Nanobody mutations against an anti-sigma factor antagonist

The target is an anti-sigma factor antagonist from Synechococcales, or possibly one domain of it. Its site combines helical surfaces with neighboring loops. Everything said here about structures and binding comes from computation, not measurement.

Target sequence: MDLSVLSESHTNYWLVTLKGDIDTKTAPSLLDALTKIDLSILSELRIDMAAVGFLSSAGLRAFVFAKQKMPFESRLILIGTNAEIADVINKTGLTQAITLVADHESIQ

Starting nanobody sequence: QVQLVESGGGSVQAGGSLRLSCAASGVTLSNYNIGWFRQAPGKQREFVAAIKSIDGRIYYADSVKGRFTITRDNAKNTMYLQMDSLKPEDTAVYYCNALKFTPDAFLLTYWGQGTQVTVSS

This is the structural model for those sequences.
């Protein structure tokens, strides 16, 4: 199995922890997990990316899907992205809509 | 070319009202998430109000709920911000914004040039 997806509800946020690669074969599993969350009422979604080595365009579109379903002033936070993934997110302009942080403790 | 043009700013005493307009050309506003943001001197730009394109839901910052009303006129391709019960804390440059995600996951965003709102006590 190329991608592990763990979804957890917390008091003030929802946490999705990912392990492995997010590619064309695994992105549907990520999207499926995201569609099971009631995103339309969620103020904060955290995606732990510390154990993710690769993010395809299909995976990026899954994050865009989630952000589009969330309330306008909500936060979608990616935690611990590697440098290559962070670079892609910056170059697409998505940092205007998605928050990148180094670790869970950096979240304000 | 895409252009968002704000108007309706000005000076008013506390408790007064202003109505801002944002006229768009080069885009159809109903296809975009549209909204108002503001920036006071020395502060970060902050969210005020928005209408989401996908479902038309309207969102307000807590600081303006009950006092401000965002609307859209699709026939005029214009959005509005009615500002009532204005406070000195509402003093800022107000910007209209239109944004959407493309099918290939890029963010398209457009900003107006801003209109000054000044509320004196």
């Amino acid at each position: 199995m190329d991608l592990s997806v763990l979804s957890e509800s917390h008091t003030n946020y929802w946490l999705v922890t990912l392990k492995g690669d997010i590619d064309t074969k695994t992105a549907p599993s990520l999207l499926d997990a995201l569609t099971k969350i009631d995103l339309s009422i969620l103020s904060e979604l955290r995606i732990d990316m510390a154990a993710v080595g690769f993010l395809s365009s299909a995976g990026l579109r899954a994050f865009v899907f989630a952000k589009q379903k969330m309330p306008f002033e909500s936060r979608l936070i990616l935690i611990g992205t590697n440098a290559e993934i962070a670079d892609v997110i910056n170059k697409t302009g998505l940092t205007q809509a998605i928050t990148l942080v180094a670790d869970h403790e950096s979240i304000q | 070319q895409v252009q968002l043009v704000e108007s309706g700013g000005g000076s008013v005493q506390a408790g007064g009202s202003l109505r801002l307009s944002c006229a768009a050309s080069g885009v159809t506003l109903s296809n975009y998430n549209i909204g108002w943001f503001r920036q006071a001197p020395g502060k970060q730009r902050e969210f005020v109000a928005a209408i989401k394109s996908i479902d038309g839901r309207i969102y307000y910052a807590d600081s303006v709920k009950g006092r401000f009303t965002i609307t859209r006129d699709n026939a005029k391709n214009t959005m509005y911000l009615q500002m009532d019960s204005l406070k000195p804390e509402d003093t800022a440059v107000y910007y209209c914004n239109a944004l959407k995600f493309t099918p290939d996951a890029f963010l398209l965003t457009y900003w107006g040039q801003g209109t000054q709102v000044t509320v004196s006590s």

Numbering runs sequentially along each chain, without an antibody scheme. At the start, the target's loop residue F72 lies against binder F37, F47, A50, K52 and Y59, while CDR3 covers the target's helical L60, V64, Q68, T92, L94, Q96 and A97. Each binder mutant is built on and compared with the reference, the best design so far.

1. What happens when Y59I in CDR2 is combined with F106L in CDR3? Predicted binding is weaker. In the reference, binder Y59 rests on target P71 and F72, and binder F106 on target T92. The mutant cannot be placed reliably. Trading both rings for smaller aliphatic groups may cost packing, but their effects cannot be separated.

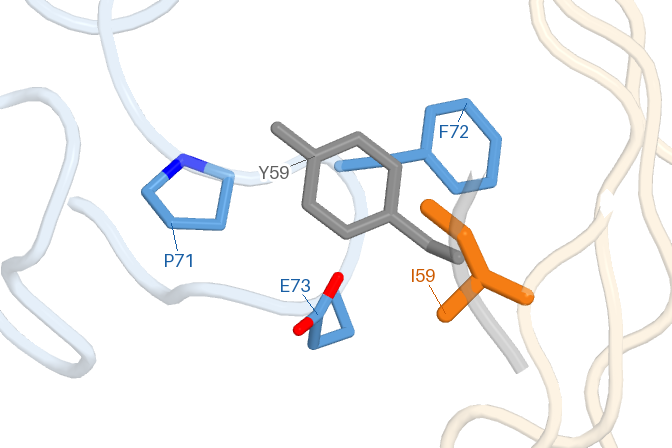
Y59I beside target P71, F72 and E73, with the old side chain gray, the new one orange and target residues blue. Throughout, dashed lines are the polar contacts of just the one model drawn; only those that persist from model to model count as bonds in the text.

2. How does Y59I fare alongside L107G in CDR3? The pair is expected to reduce affinity. Binder L107 lies against target L94 and Q96 and forms a backbone-to-backbone hydrogen bond with target T92. Glycine removes that side chain and loosens the backbone, and no dependable pose emerges. Because Y59I is also present, glycine's share is unknown.

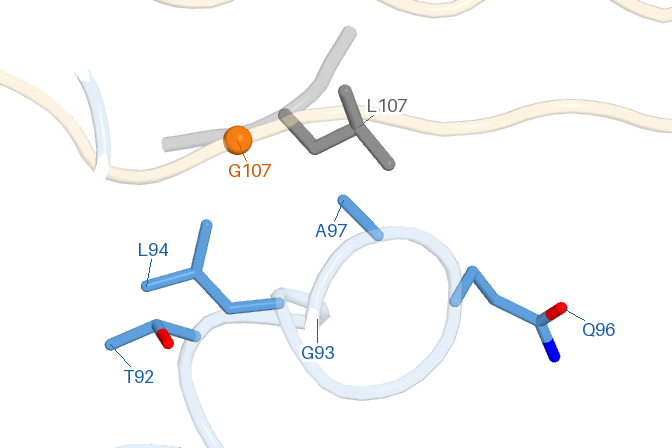
L107G with target T92, G93, L94, Q96 and A97.

3. What does I54D do in CDR2? Predicted binding is improved, and this mutant becomes the reference. Binder I54 only grazes target Q68, whereas aspartate lightly touches both Q68 and K69. A carboxylate probably suits this amide and positively charged lysine better than a hydrocarbon does, although no hydrogen bond or salt bridge appears in this model.

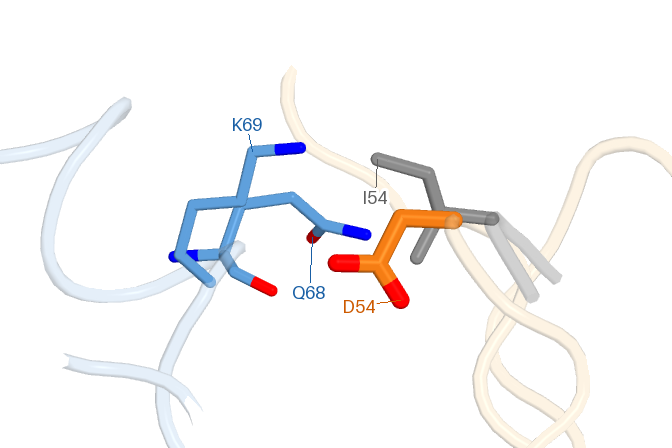
I54D near target Q68 and K69.

4. What follows from A105L in CDR3? Predicted affinity is much lower. Binder A105 sets its methyl group against target L60. Leucine offers more nonpolar surface, yet the model finds no convincing arrangement for the complex. The extra bulk may alter how CDR3 settles on the helix, but there are no new contacts to confirm this.

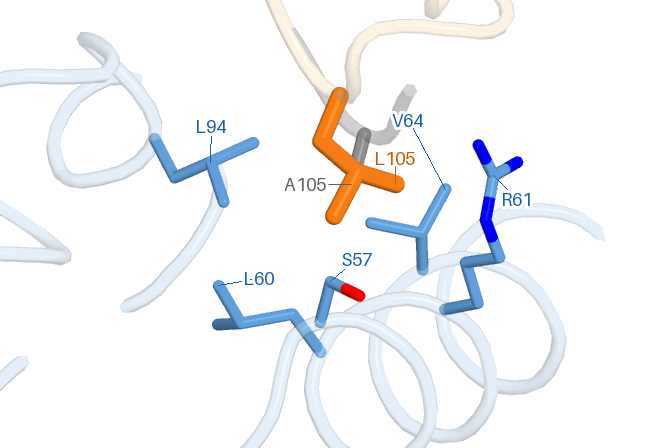
A105L with target S57, L60, R61, V64 and L94.

5. How does the design respond to R57T in CDR2? The mutation is computed to be strongly unfavorable. Binder R57 donates a hydrogen bond to the backbone of target S40, and with threonine the binding mode is uncertain. The shorter, neutral side chain presumably cannot replace arginine's long reach to the target backbone.

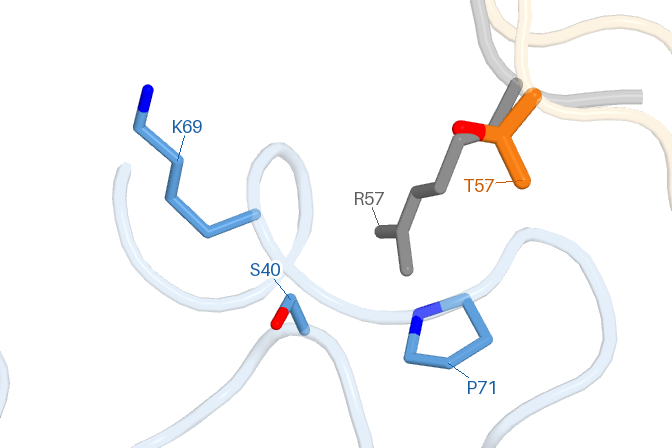
R57T with target S40, K69 and P71.

6. What about S53R and R57V together in CDR2? Predicted binding is greatly reduced. Binder S53 only brushes target Q68, so the mutant puts a large cation at a marginal contact, while valine cannot make the side-chain hydrogen bond from binder R57 to target S40. No reliable pose results. This fits a need for R57, though S53R may also contribute.

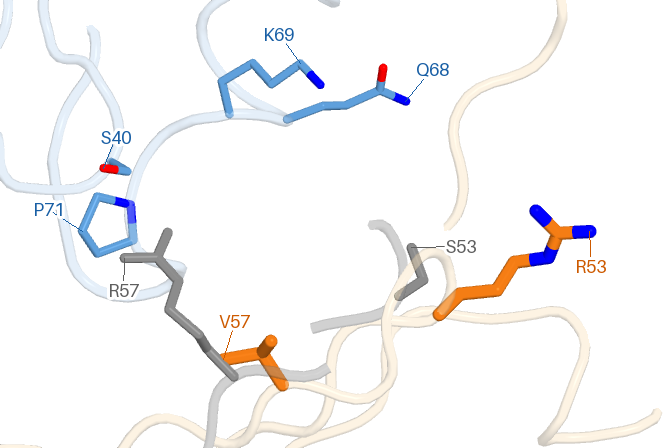
R57V and S53R with target S40, Q68, K69 and P71.

7. What is the effect of N33D in CDR1 with A105G in CDR3? Predicted binding is far weaker, and the mutant's placement is unresolved. Binder N33 hydrogen-bonds to target Q68, and aspartate keeps its shape but lacks its donor group. Glycine removes the methyl that meets target L60. Either loss could matter.

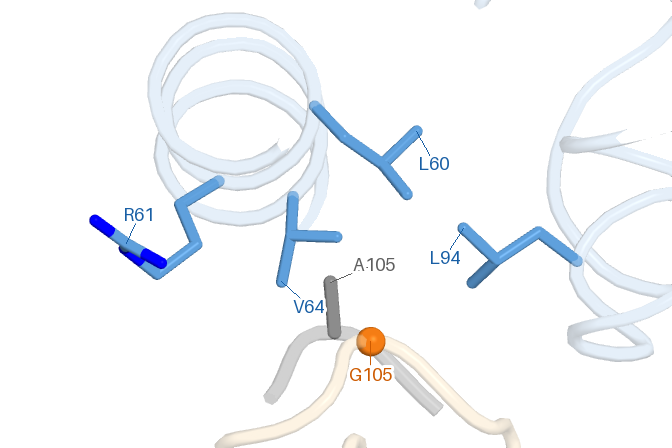
A105G with target L60, R61, V64 and L94.

8. How do Y59E in CDR2 and F106H in CDR3 perform together? They are expected to enhance affinity greatly, and both join I54D in the new reference. Binder E59 keeps tyrosine's packing on target P71 and F72 and adds a hydrogen bond to the F72 backbone. Binder H106 sits on target T92, as phenylalanine did. Nearby, binder D54 now packs against and hydrogen-bonds to target Q68, and binder R57 switches its backbone partner from target S40 to K69. This richer polar network may explain the gain, but neither mutation can be credited alone.

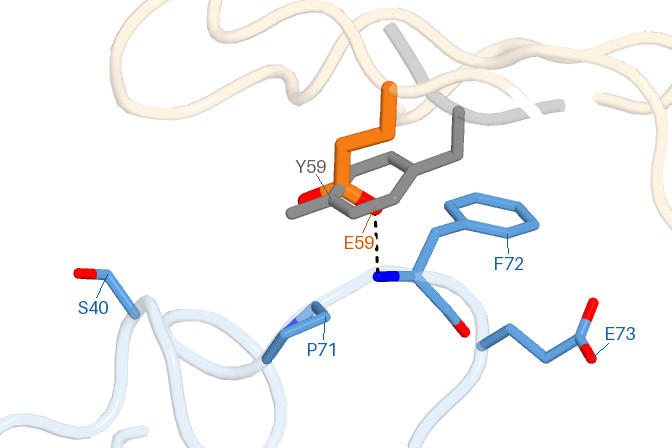
Y59E with target S40, P71, F72 and E73.

9. What does L107H change in CDR3? Predicted affinity is lower. Histidine keeps the backbone hydrogen bond to target T92 and the packing on L94 and Q96, but loses leucine's contacts with target G93 and A97. Binder L99 newly meets target F72 without making up the difference. A flat, polar ring seems to suit this partly nonpolar patch less well than leucine.

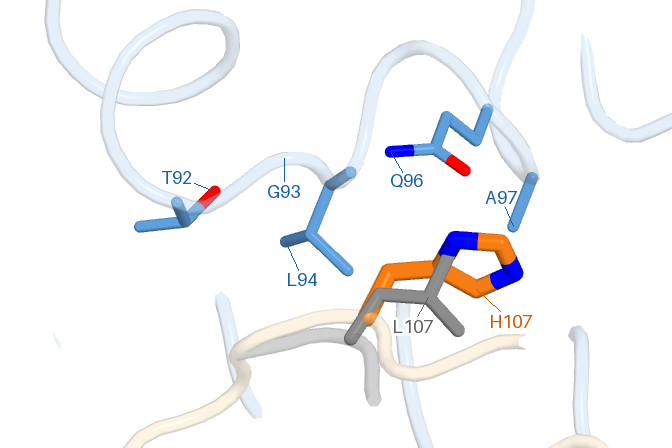
L107H with target T92, G93, L94, Q96 and A97.

10. Where does T109H in CDR3 lead? Predicted binding is essentially unchanged, so the reference keeps threonine. Binder T109 scarcely reaches target Q96, while histidine hydrogen-bonds to it. A bond at the rim of an interface may do little more than replace one to water.

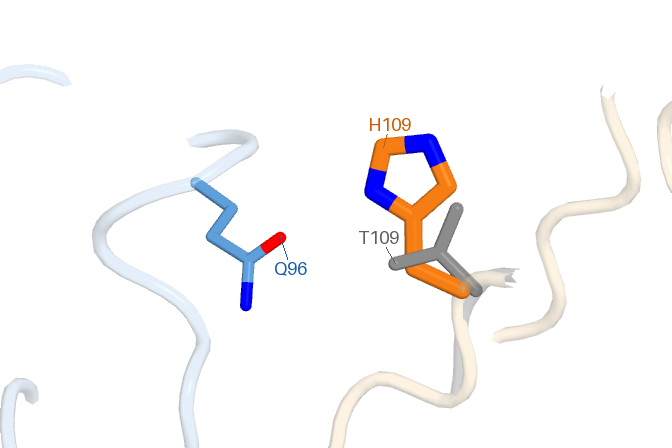
T109H beside target Q96.

11. What comes of A50G in CDR2 with P103K in CDR3? Predicted binding is much stronger, and both mutations pass into the reference. Binder A50 packs against target F72, but glycine hardly touches it, and binder F37 loses its F72 contact too. Binder K103, like the proline before it, only skims target R61. These contacts do not explain the gain. Extra room for F72 or a freer CDR3 backbone could each contribute.

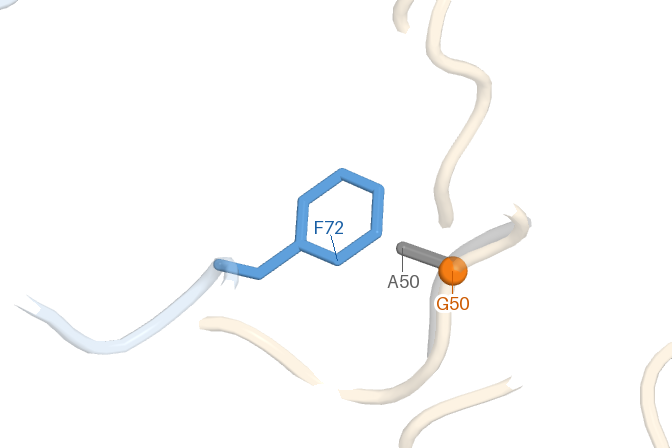
A50G beside target F72.

12. How does N33E in CDR1 combine with G50D in CDR2? The combination is computed to be highly unfavorable, with no trustworthy pose. In the reference, binder N33 hydrogen-bonds to target Q68 and packs on F72, close to binder G50. The mutant would put carboxylates beside that nonpolar ring, where shedding water is probably costly. Either mutation could be responsible.

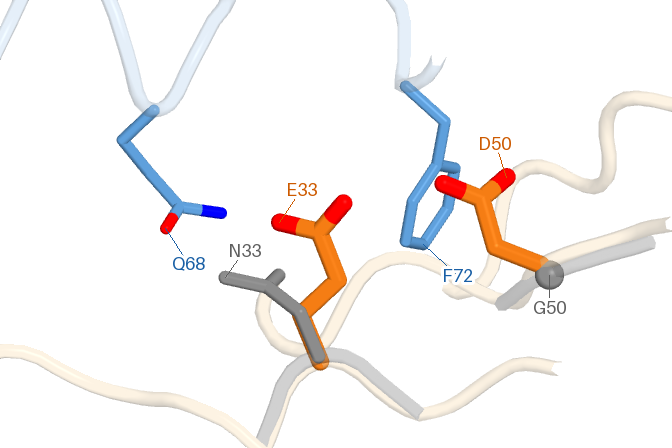
N33E and G50D with target Q68 and F72, the mutant laid onto the earlier design's pose.

13. What does G50V do on its own? Predicted binding is reduced. Unlike glycine, valine packs on target F72. Binder F37 also regains that ring, and binder K52 gains packing on target Q68, but binder N33, K52 and E59 all lose their packing on F72. Added bulk apparently shifts the ring away from more useful partners.

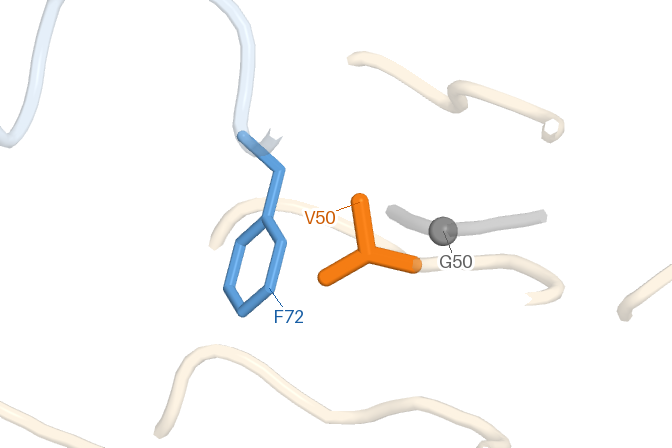
G50V beside target F72.

14. What results from G50K in CDR2 plus A105T in CDR3? The pair is expected to reduce affinity sharply, and the complex cannot be modelled with confidence. Lysine brings length and charge where binder G50 leaves space by target F72. Threonine adds a polar branch where binder A105 meets target L60. Both are plausible mismatches, but neither is isolated.

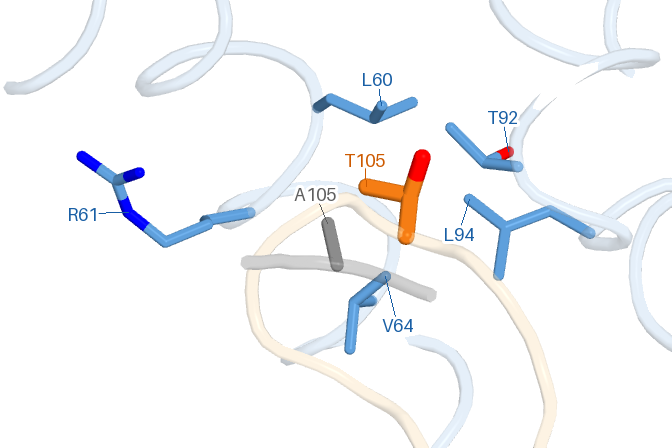
A105T with target L60, R61, V64, T92 and L94, the mutant laid onto the earlier design's pose.

15. What is the effect of I34V in CDR1? Predicted affinity stays about level, and isoleucine is retained. Both residues make only marginal contact with target F72, so removing a methyl group here probably leaves the interface much as it was.

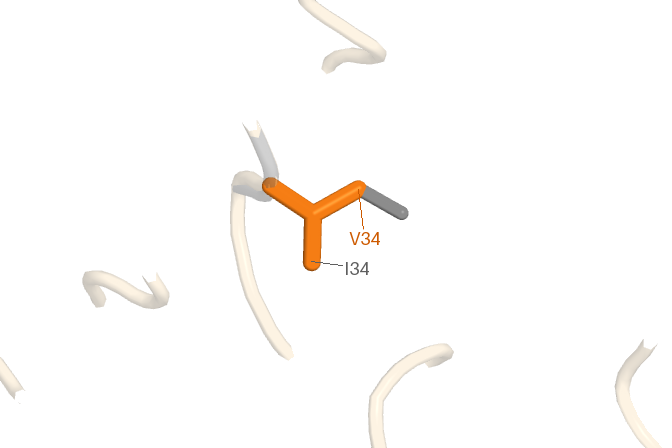
I34V, with no target residue close enough to be drawn.

16. How does A105L behave when paired with its CDR3 neighbor H106I? Predicted binding is weaker. Binder L105 extends alanine's contact from target L60 to R61 and V64, and the backbone of binder K103 gains a hydrogen bond to target R61. However, isoleucine almost loses the packing that binder H106 has on target T92. Leucine can evidently be accommodated in this background, but its added contacts bring no net benefit in this pair.

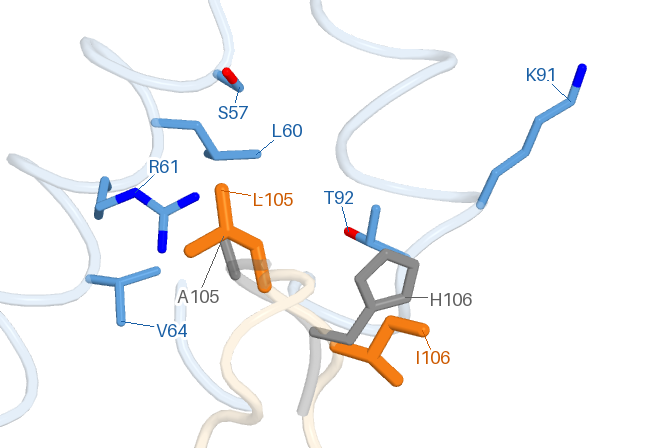
A105L and H106I with target S57, L60, R61, V64, K91 and T92.

17. What happens with N33Q in CDR1 and A105Y in CDR3? The mutant is computed to be unfavorable. Binder Y105 spreads beyond target L60 onto S57, R61 and V64. Binder Q33 still packs on target F72 but lacks asparagine's hydrogen bond to Q68, and binder D54 loses both its bond and its packing there. Disruption around target Q68 may outweigh the wider helix contact, though the mutations are not tested separately.

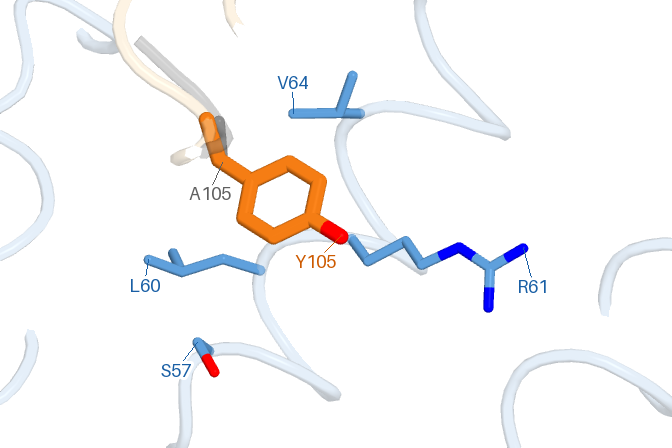
A105Y with target S57, L60, R61 and V64.

The best design overall carries A50G, I54D, Y59E, P103K and F106H. Its modelled interface is confident, and its predicted binding is far stronger than that of the starting nanobody.

Final nanobody sequence: QVQLVESGGGSVQAGGSLRLSCAASGVTLSNYNIGWFRQAPGKQREFVAGIKSDDGRIEYADSVKGRFTITRDNAKNTMYLQMDSLKPEDTAVYYCNALKFTKDAHLLTYWGQGTQVTVSS

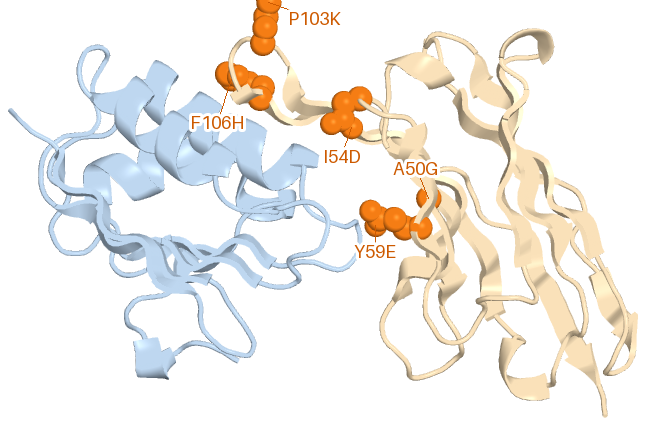
The whole final complex, with the target pale blue, the binder pale orange and side chains that differ from the start as orange spheres.

The predictions favor a binder that surrounds target F72 without crowding it. Binder N33, F47, K52 and E59 provide the packing, and glycine is preferred to valine at binder position 50.

Along the target's Q68 to F72 stretch, they favor well-placed polar groups. Binder N33 and D54 hydrogen-bond to target Q68, and D54 forms a salt bridge with target K69. The target backbone is engaged at Q68 and M70 by binder K52, at K69 by the long R57, and at F72 by E59.

On the helices, the favored design lays binder F101, never varied here, across target V64, K67, Q68, L94 and A97. It keeps a small alanine at binder 105 against target L60 and a ring at 106 on target T92. Leucine at binder 107 packs on target L94 and Q96, with its backbone bonded to T92.

The predictions discourage shortening binder R57, enlarging positions 50 or 105, and putting histidine at 107. Replacing binder N33 or adding charge at 50 also looks risky, though those changes appear only in pairs. Extra contacts alone do not ensure higher predicted affinity.